Side-chain changes in a nanobody modelled against ApaG

The starting design was a nanobody that lay across the beta strands of its target, the protein ApaG from Candidatus Mesenet, touching them with all three CDR loops and part of its framework. Every structure and every judgement of binding here was computed rather than measured. Residues are numbered sequentially along each chain, not by an antibody scheme.

Target sequence: MSLELQYSCITNEIRVTVQPPFYVDERSTPHKDRYAWFYCIKIKNNGCLTVQLLKRYWKLIDYTGKVDEISEIGIMGEQPILRPGEVFEYISGTYLNAPSGIMQGKYEFISDNSELFEVKIPLFSLDSPYMNKRPH

Starting nanobody: QVQLQESGGGLVQAGGSLRLSCAASAALSDIGLVGWYRQAPGKERAAAAAASRGGTTYAADSVKGRFTISRDNAKNTVYLQMNSLKPEDTAVYYCAALPESRPDFAYWGQGTQVTVSS

In silico complex, binder last:
Amino acid sequence: MSLELQYSCITNEIRVTVQPPFYVDERSTPHKDRYAWFYCIKIKNNGCLTVQLLKRYWKLIDYTGKVDEISEIGIMGEQPILRPGEVFEYISGTYLNAPSGIMQGKYEFISDNSELFEVKIPLFSLDSPYMNKRPH
Amino acid sequence: QVQLQESGGGLVQAGGSLRLSCAASAALSDIGLVGWYRQAPGKERAAAAAASRGGTTYAADSVKGRFTISRDNAKNTVYLQMNSLKPEDTAVYYCAALPESRPDFAYWGQGTQVTVSS
Repeated sequence: MSLELQYSCITNEIRVTVQPPFYVDERSTPHKDRYAWFYCIKIKNNGCLTVQLLKRYWKLIDYTGKVDEISEIGIMGEQPILRPGEVFEYISGTYLNAPSGIMQGKYEFISDNSELFEVKIPLFSLDSPYMNKRPH
Repeated sequence: QVQLQESGGGLVQAGGSLRLSCAASAALSDIGLVGWYRQAPGKERAAAAAASRGGTTYAADSVKGRFTISRDNAKNTVYLQMNSLKPEDTAVYYCAALPESRPDFAYWGQGTQVTVSS
């Protein structure tokens, strides 16, 4: 009986799991409010059809309410094909100009029966040691 | 923009070691997150290890304990020390850097081939 902290959801039999983002301290940014994280995402095909990831959409919202949206083909240039039971895992990173925020998004997939569908990325928090501090 | 150039790849016996280097065209102190990715034959490119400017590191489970990423900001160089190499580590290895303006790594090197023979 172990508790593992993860963000997870299933859409159209595709499970997306996000490990809690790992905050990294950026020592050479005293003149910028820049905060960085690594994150790891696993995408598992629990369905019976082969699918291919086509596009990815991100929405980033910092604690001040600033919103950034990104839409890209693939994941860092890759459009993985997932046969039934296969997993694609990637590690990446992001910045915010605030000490905390959230990320959410979706993937667009195509199945081998030519159906396009969306797969949700669970909302996850970007937390840092500075998220409770206020400038004087 | 940032240009990255890998070196140090080659042929090595299983159980052996290699050290990959990645030279950056800009001061590495101005480049935040860096990483090493690899692409095995017939597979998608996957992360192996990553490091922050401040020296925090992250490694994929498949290479944890065997691969160590480091960076030398004074030499503008990122390293990947690969130990206890296995045939499944055979891949093209890419150095990558995260741009300031968006998520995800977007600056990529040309890649260096690592081949591990049994």

In CDR1, Leu33 rested on the target's Ala36, Phe38 and Tyr95, while Thr56 and Tyr58 of CDR2 covered target Phe22, Val24, Phe38 and Ile91. In CDR3, Leu98 lay along target residues Gly93 to Tyr95, and Glu100, Arg102 and Asp104 formed salt bridges with the target's Arg34, Glu72 and Arg56, respectively. Each new design was compared with the best so far, called the working design, and its mutations were kept only if it improved on it.

The first design, with glutamine in place of Leu98 and histidine in place of Asp104, ranked worse. Gln98 hydrogen-bonded to the backbone of target Gly93 but left Thr94 and Tyr95, and His104 lacked the aspartate's salt bridge and hydrogen bonds. Either loss could have been responsible.

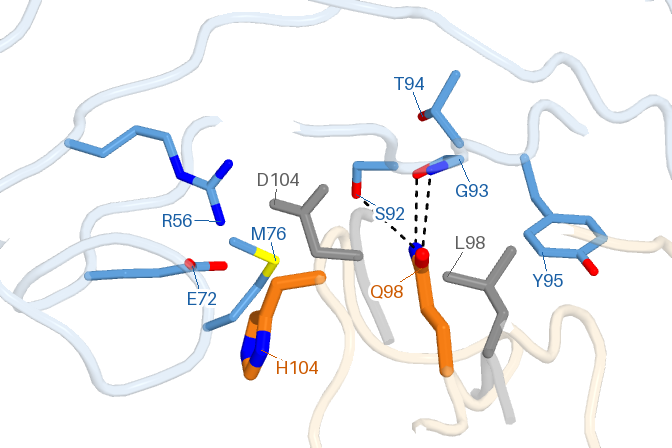
Gln98 and His104 near target Arg56, Glu72 and Gly93, with old side chains gray, new ones orange and target residues blue. These views use one predicted model apiece and draw its polar contacts as dashes; the text counts only contacts that most of the models share.

Valine in place of Gly32, with tryptophan in place of Leu33, was strongly disfavored by the calculation. No reliable pose emerged, so crowding where the leucine had met target Phe38 and Tyr95 was only a possible explanation.

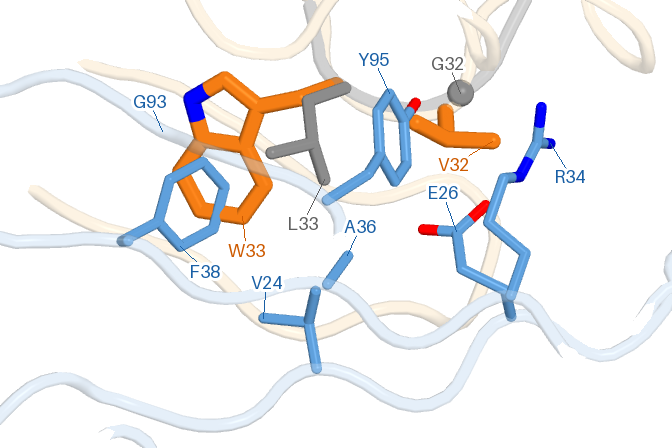
Val32 and Trp33, laid onto the earlier pose, near target Phe38 and Tyr95.

Proline in place of Leu33 and tyrosines in place of Leu98 and Phe105 left the ranking about the same. Proline, which has no backbone NH, lost the hydrogen bond to target Tyr95 but still touched it and Phe38. Tyr98 found target Met76, Ser92 and the Ile91 backbone, perhaps compensating, while Tyr105 made little contact.

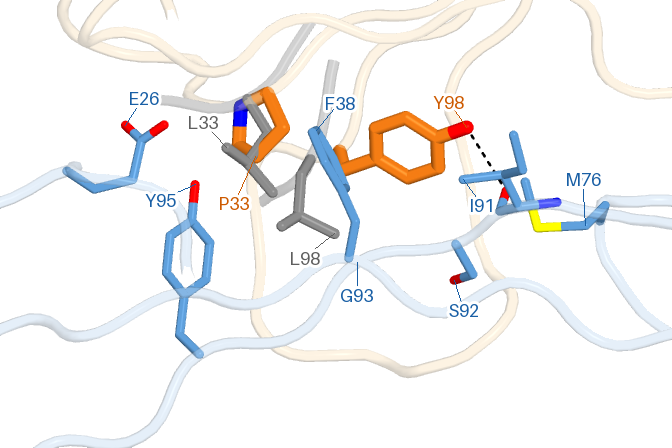
Pro33 and Tyr98 near target Phe38, Met76 and Tyr95.

With aspartate in place of Gly32 and histidine in place of Leu98, the nanobody was expected to be a weaker binder. Asp32 gained a salt bridge to target Arg27, but the pose shifted, His98 hardly reached the target, and Leu33 lost its bond to target Tyr95. The new charge pair apparently did not repay these losses.

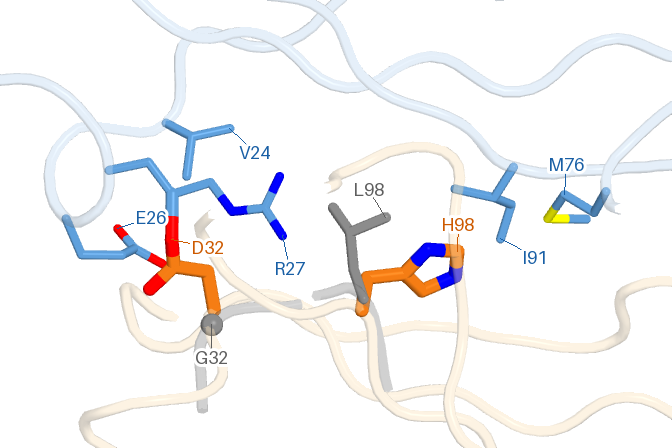
Asp32 and His98 near target Arg27, Met76 and Ile91, with the old binder laid onto the new pose.

For tyrosine in place of Ser52 and tryptophan in place of Phe105, the predicted effect was negative. The original residues had touched target Val24 and Ser92, respectively. Both replacements were larger, but the pose was too uncertain to show whether size mattered.

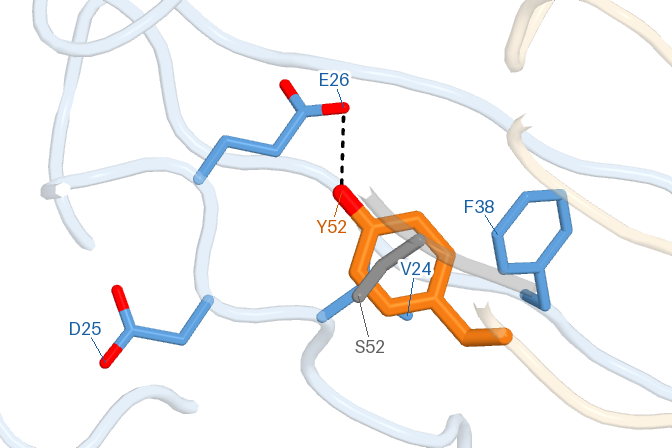
Tyr52 near target Val24, Asp25 and Glu26.

Asparagine in place of Thr56, lysine in place of Tyr58 and leucine in place of Arg102 ranked far better. In a shifted pose, Asn56 and Lys58 hydrogen-bonded to the target backbone at Asp25 and Tyr23, and framework Tyr37 settled against target Phe38 and Ile91. Leu102 had no steady contact, but the change removed a positive charge near target Arg56, along with the bridge to Glu72. Any of the three may have helped, and together they became part of the working design.

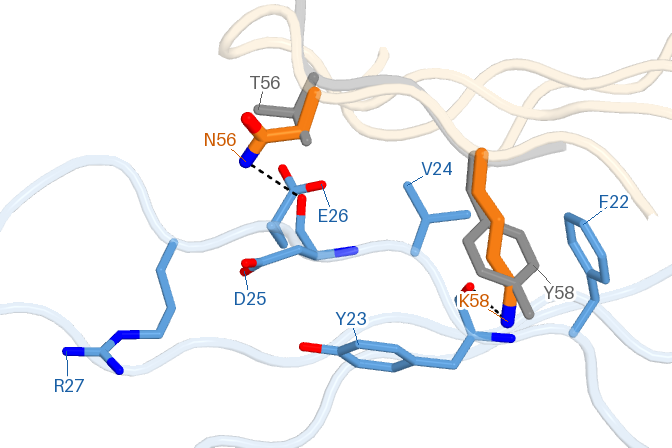
Asn56 and Lys58 near target Phe22, Tyr23 and Asp25, with the old binder laid onto the new pose.

Serine in place of Asn56 and arginine in place of Lys58 were predicted to destabilize the complex greatly. Both hydrogen bonds to the target backbone disappeared and the new residues only grazed the surface, suggesting that this CDR2 attachment mattered.

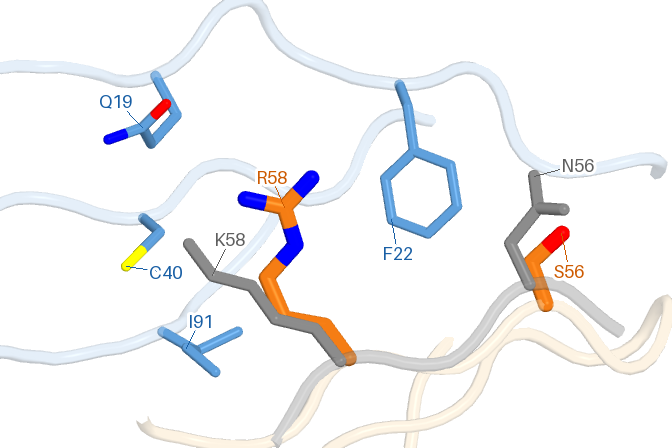
Ser56 and Arg58 near target Phe22 and Ile91, with the old binder laid onto the new pose.

A design with methionines in place of Val34 and Leu98 ranked far worse. Met34 found no lasting partner, and Met98 kept the backbone bond to target Tyr95 but lost Phe38. As the pose moved, the nanobody's Tyr37 also left that ring, so poorer coverage of it was a plausible cause.

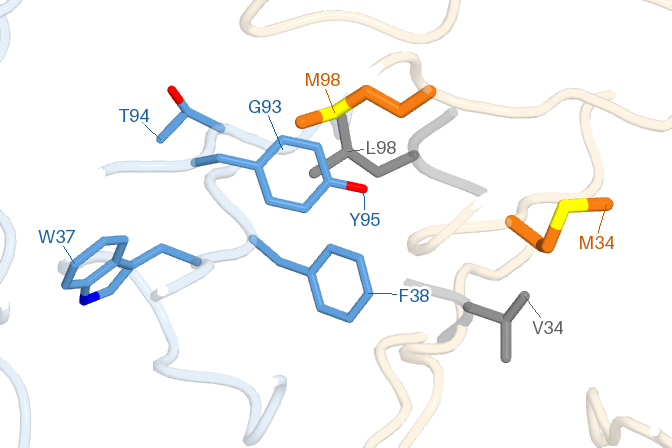
Met34 and Met98 near target Phe38 and Tyr95.

The calculation strongly disfavored glutamate in place of Ala50, phenylalanine in place of Pro103 and glutamine in place of Asp104. No dependable pose was found. Ala50 had sat against target Phe22 and Phe38, where a charge would probably be costly, but its share could not be separated.

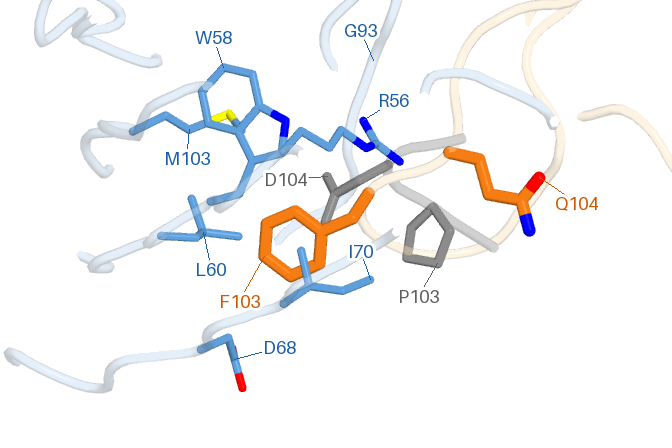
Phe103 and Gln104 near target Arg56, Trp58 and Ile70.

Glycine in place of Ala96 and glutamine in place of Ala106 had a large negative predicted effect. Gln106 added a hydrogen bond to the backbone of target Ile91, but Gly96 lacked the methyl group that had touched target Phe38 and Ile91. Leu98 also left that phenylalanine, again suggesting a cost to uncovering it.

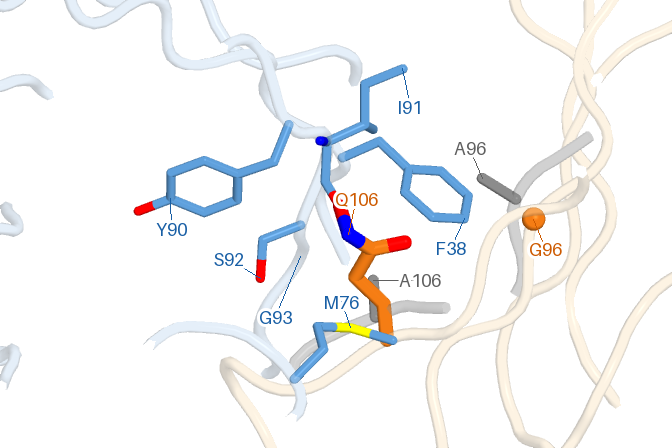
Gly96 and Gln106 near target Phe38, Met76 and Ile91.

Leucine in place of Asn56 and phenylalanine in place of Leu98 were expected to make a much weaker binder. Leucine's side chain could not reproduce the hydrogen bond to target Asp25, though without a trustworthy pose the cause stayed open.

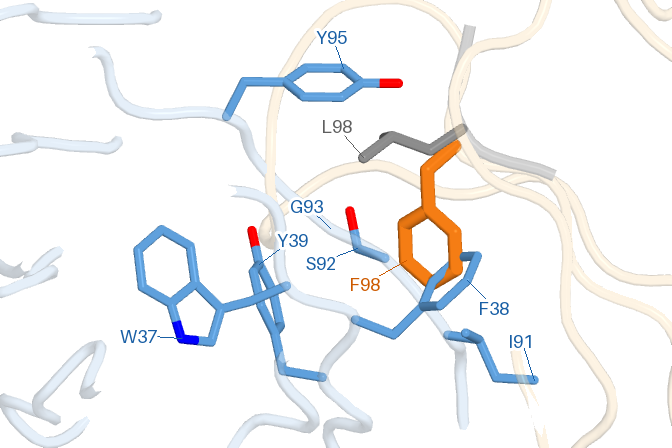
Phe98, laid onto the earlier pose, near target Phe38 and Tyr95.

Tryptophan in place of Leu33, now with arginine in place of Leu98, ranked far worse. Trp33 made broad contact with target Trp37, Phe38 and Tyr95, but Arg98 held only a hydrogen bond to the Gly93 backbone. The pose shifted and both leucines' backbone bonds to target Tyr95 were lost, which may have outweighed the larger ring.

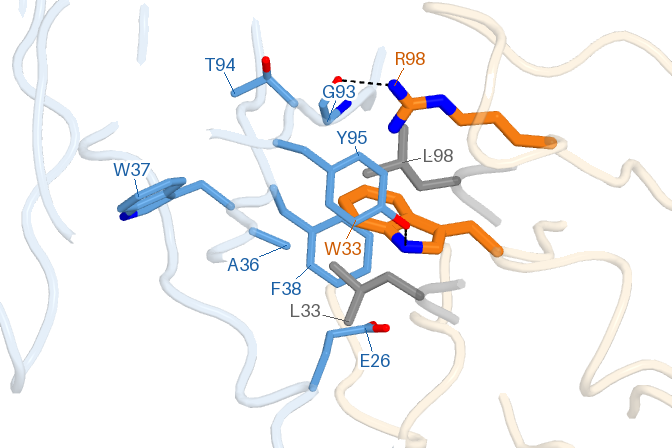
Trp33 and Arg98 near target Phe38, Gly93 and Tyr95.

Valines in place of Pro103 and Phe105 were predicted to stabilize the complex. Where the proline had made scant contact, Val103 nestled against target Trp58, Ile70 and Met103. Val105 reached target Ile75 and Tyr90 as well as Met76, and neighboring Leu102 now met target Leu60. Compact, branched side chains seemed to suit these nonpolar patches, and both were carried forward.

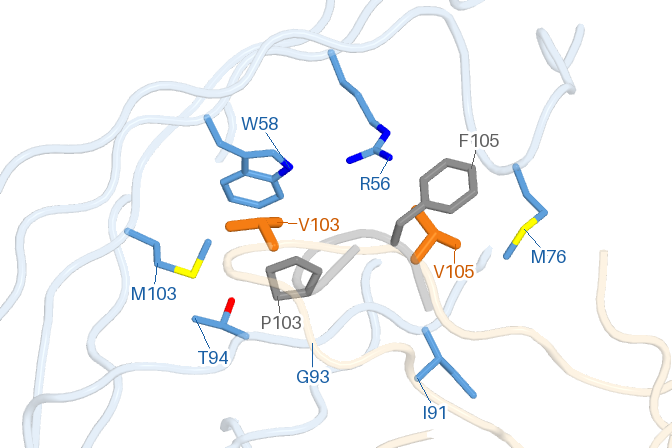
Val103 and Val105 near target Trp58, Met76 and Met103.

Methionine in place of Val34 and threonine in place of Leu102 had essentially no predicted effect. Position 34 stayed at the margin of target Phe38. Thr102 gave up the leucine's contacts with target Leu60, Asp68 and Ile70, which were either dispensable or offset by gains at the nanobody's Tyr37 and Ala96.

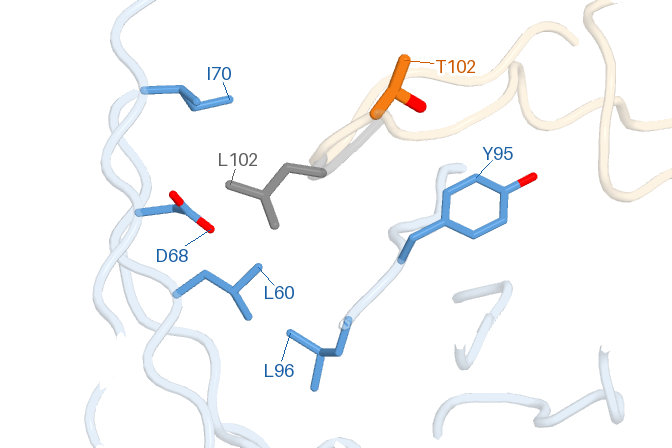
Thr102 near target Leu60, Ile70 and Tyr95.

Leucine in place of Gly35, arginine in place of Glu100 and serine in place of Asp104 were heavily disfavored. Leu35 touched target Ile91 and Arg100 found new hydrogen bonds, but the salt bridge to target Arg34 became a meeting of like charges. In the shifted pose, position 104 also lost its backbone bonds to target Ser92 and Gly93.

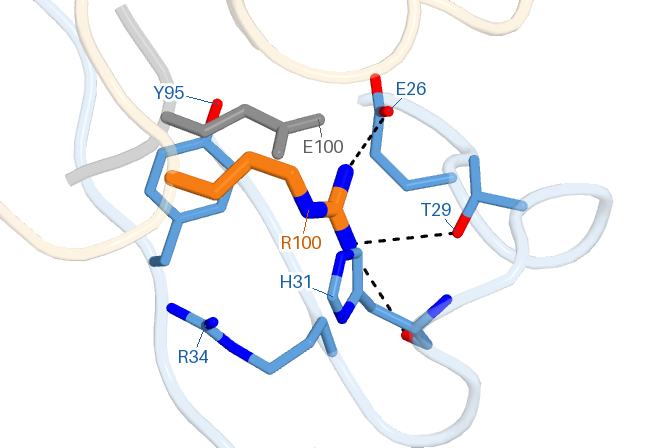
Arg100 near target Thr29, His31 and Arg34.

With arginine in place of Ser101 and alanine in place of Asp104, the nanobody was expected to be a stronger binder. Ala104 kept the backbone bonds to target Ser92 and Gly93, which evidently needed no carboxylate. Arg101 had little contact and lost the serine's backbone bond to target Tyr95, while Gly32 and Leu98 each gained one. The contacts did not clearly explain the improvement, and both mutations entered the working design.

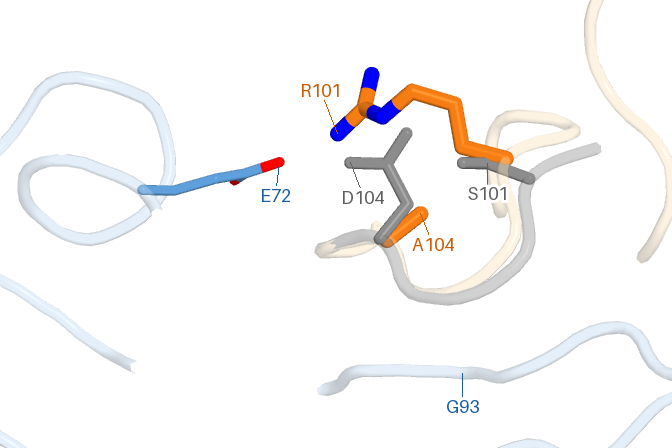
Arg101 and Ala104 near target Glu72 and Gly93.

Asparagine in place of Gly35, aspartate in place of Ser52 and glycine in place of Pro99 ranked far worse. The pose was unresolved. Ser52 had lain against target Glu26, so repulsion was conceivable, as was a looser CDR3 without its proline.

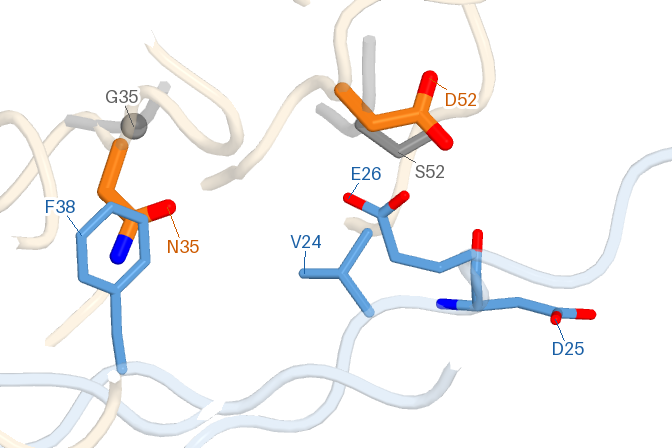
Asn35 and Asp52, laid onto the earlier pose, near target Glu26 and Phe38.

Arginine in place of Lys58 and glutamine in place of Glu100 ranked about level with the working design. Arg58 stayed on target Phe22 and bonded to the Tyr23 backbone. Gln100 exchanged the salt bridge to target Arg34 for a hydrogen bond and removed a like charge near Glu26. Arginine thus appeared tolerable at 58, pointing to Ser56 as the likelier cause of the earlier decline.

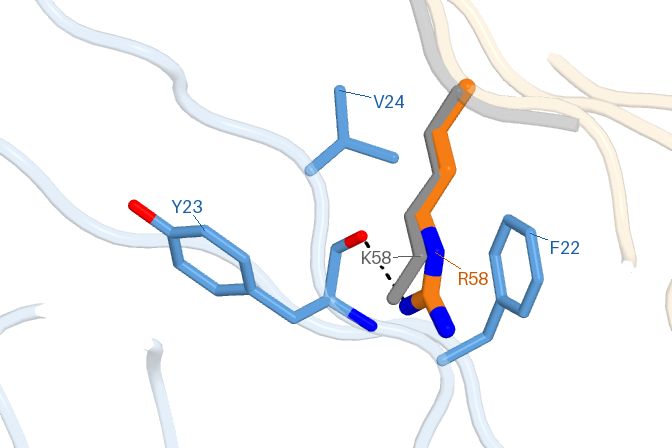
Arg58 near target Phe22, Tyr23 and Val24.

The best design overall carried Asn56, Lys58, Arg101, Leu102, Val103, Ala104 and Val105. It ranked far better than the start, with a confidently predicted interface.

Final nanobody: QVQLQESGGGLVQAGGSLRLSCAASAALSDIGLVGWYRQAPGKERAAAAAASRGGNTKAADSVKGRFTISRDNAKNTVYLQMNSLKPEDTAVYYCAALPERLVAVAYWGQGTQVTVSS

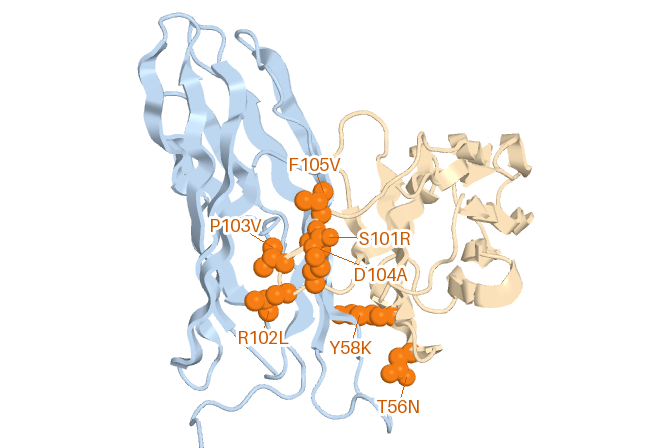
The final complex, with the target pale blue, the nanobody pale orange and side chains that differ from the start as orange spheres.

Taken together, the predictions favored covering the target's Phe22, Phe38 and Tyr95 with the nanobody's Leu33, Tyr37, Ala50, Ala96 and Leu98. They favored valines at 103 and 105 for the target patches around Trp58 and Met76, and backbone hydrogen bonds from CDR3 to target Ile91, Ser92, Gly93 and Tyr95, with alanine sufficient at 104. At the edge they favored asparagine at 56 for the target's Asp25 backbone, a long basic side chain at 58 over target Phe22, and glutamate or glutamine at 100 facing target Arg34.

Most mutations were tested in combination, so the cautions are inferences. The calculations disfavored designs with tryptophan at 33, arginine at 100, or acids at 50 or 52, and nearly all that replaced Leu98. New polar contacts generally did not rescue a design that uncovered the target's Phe38.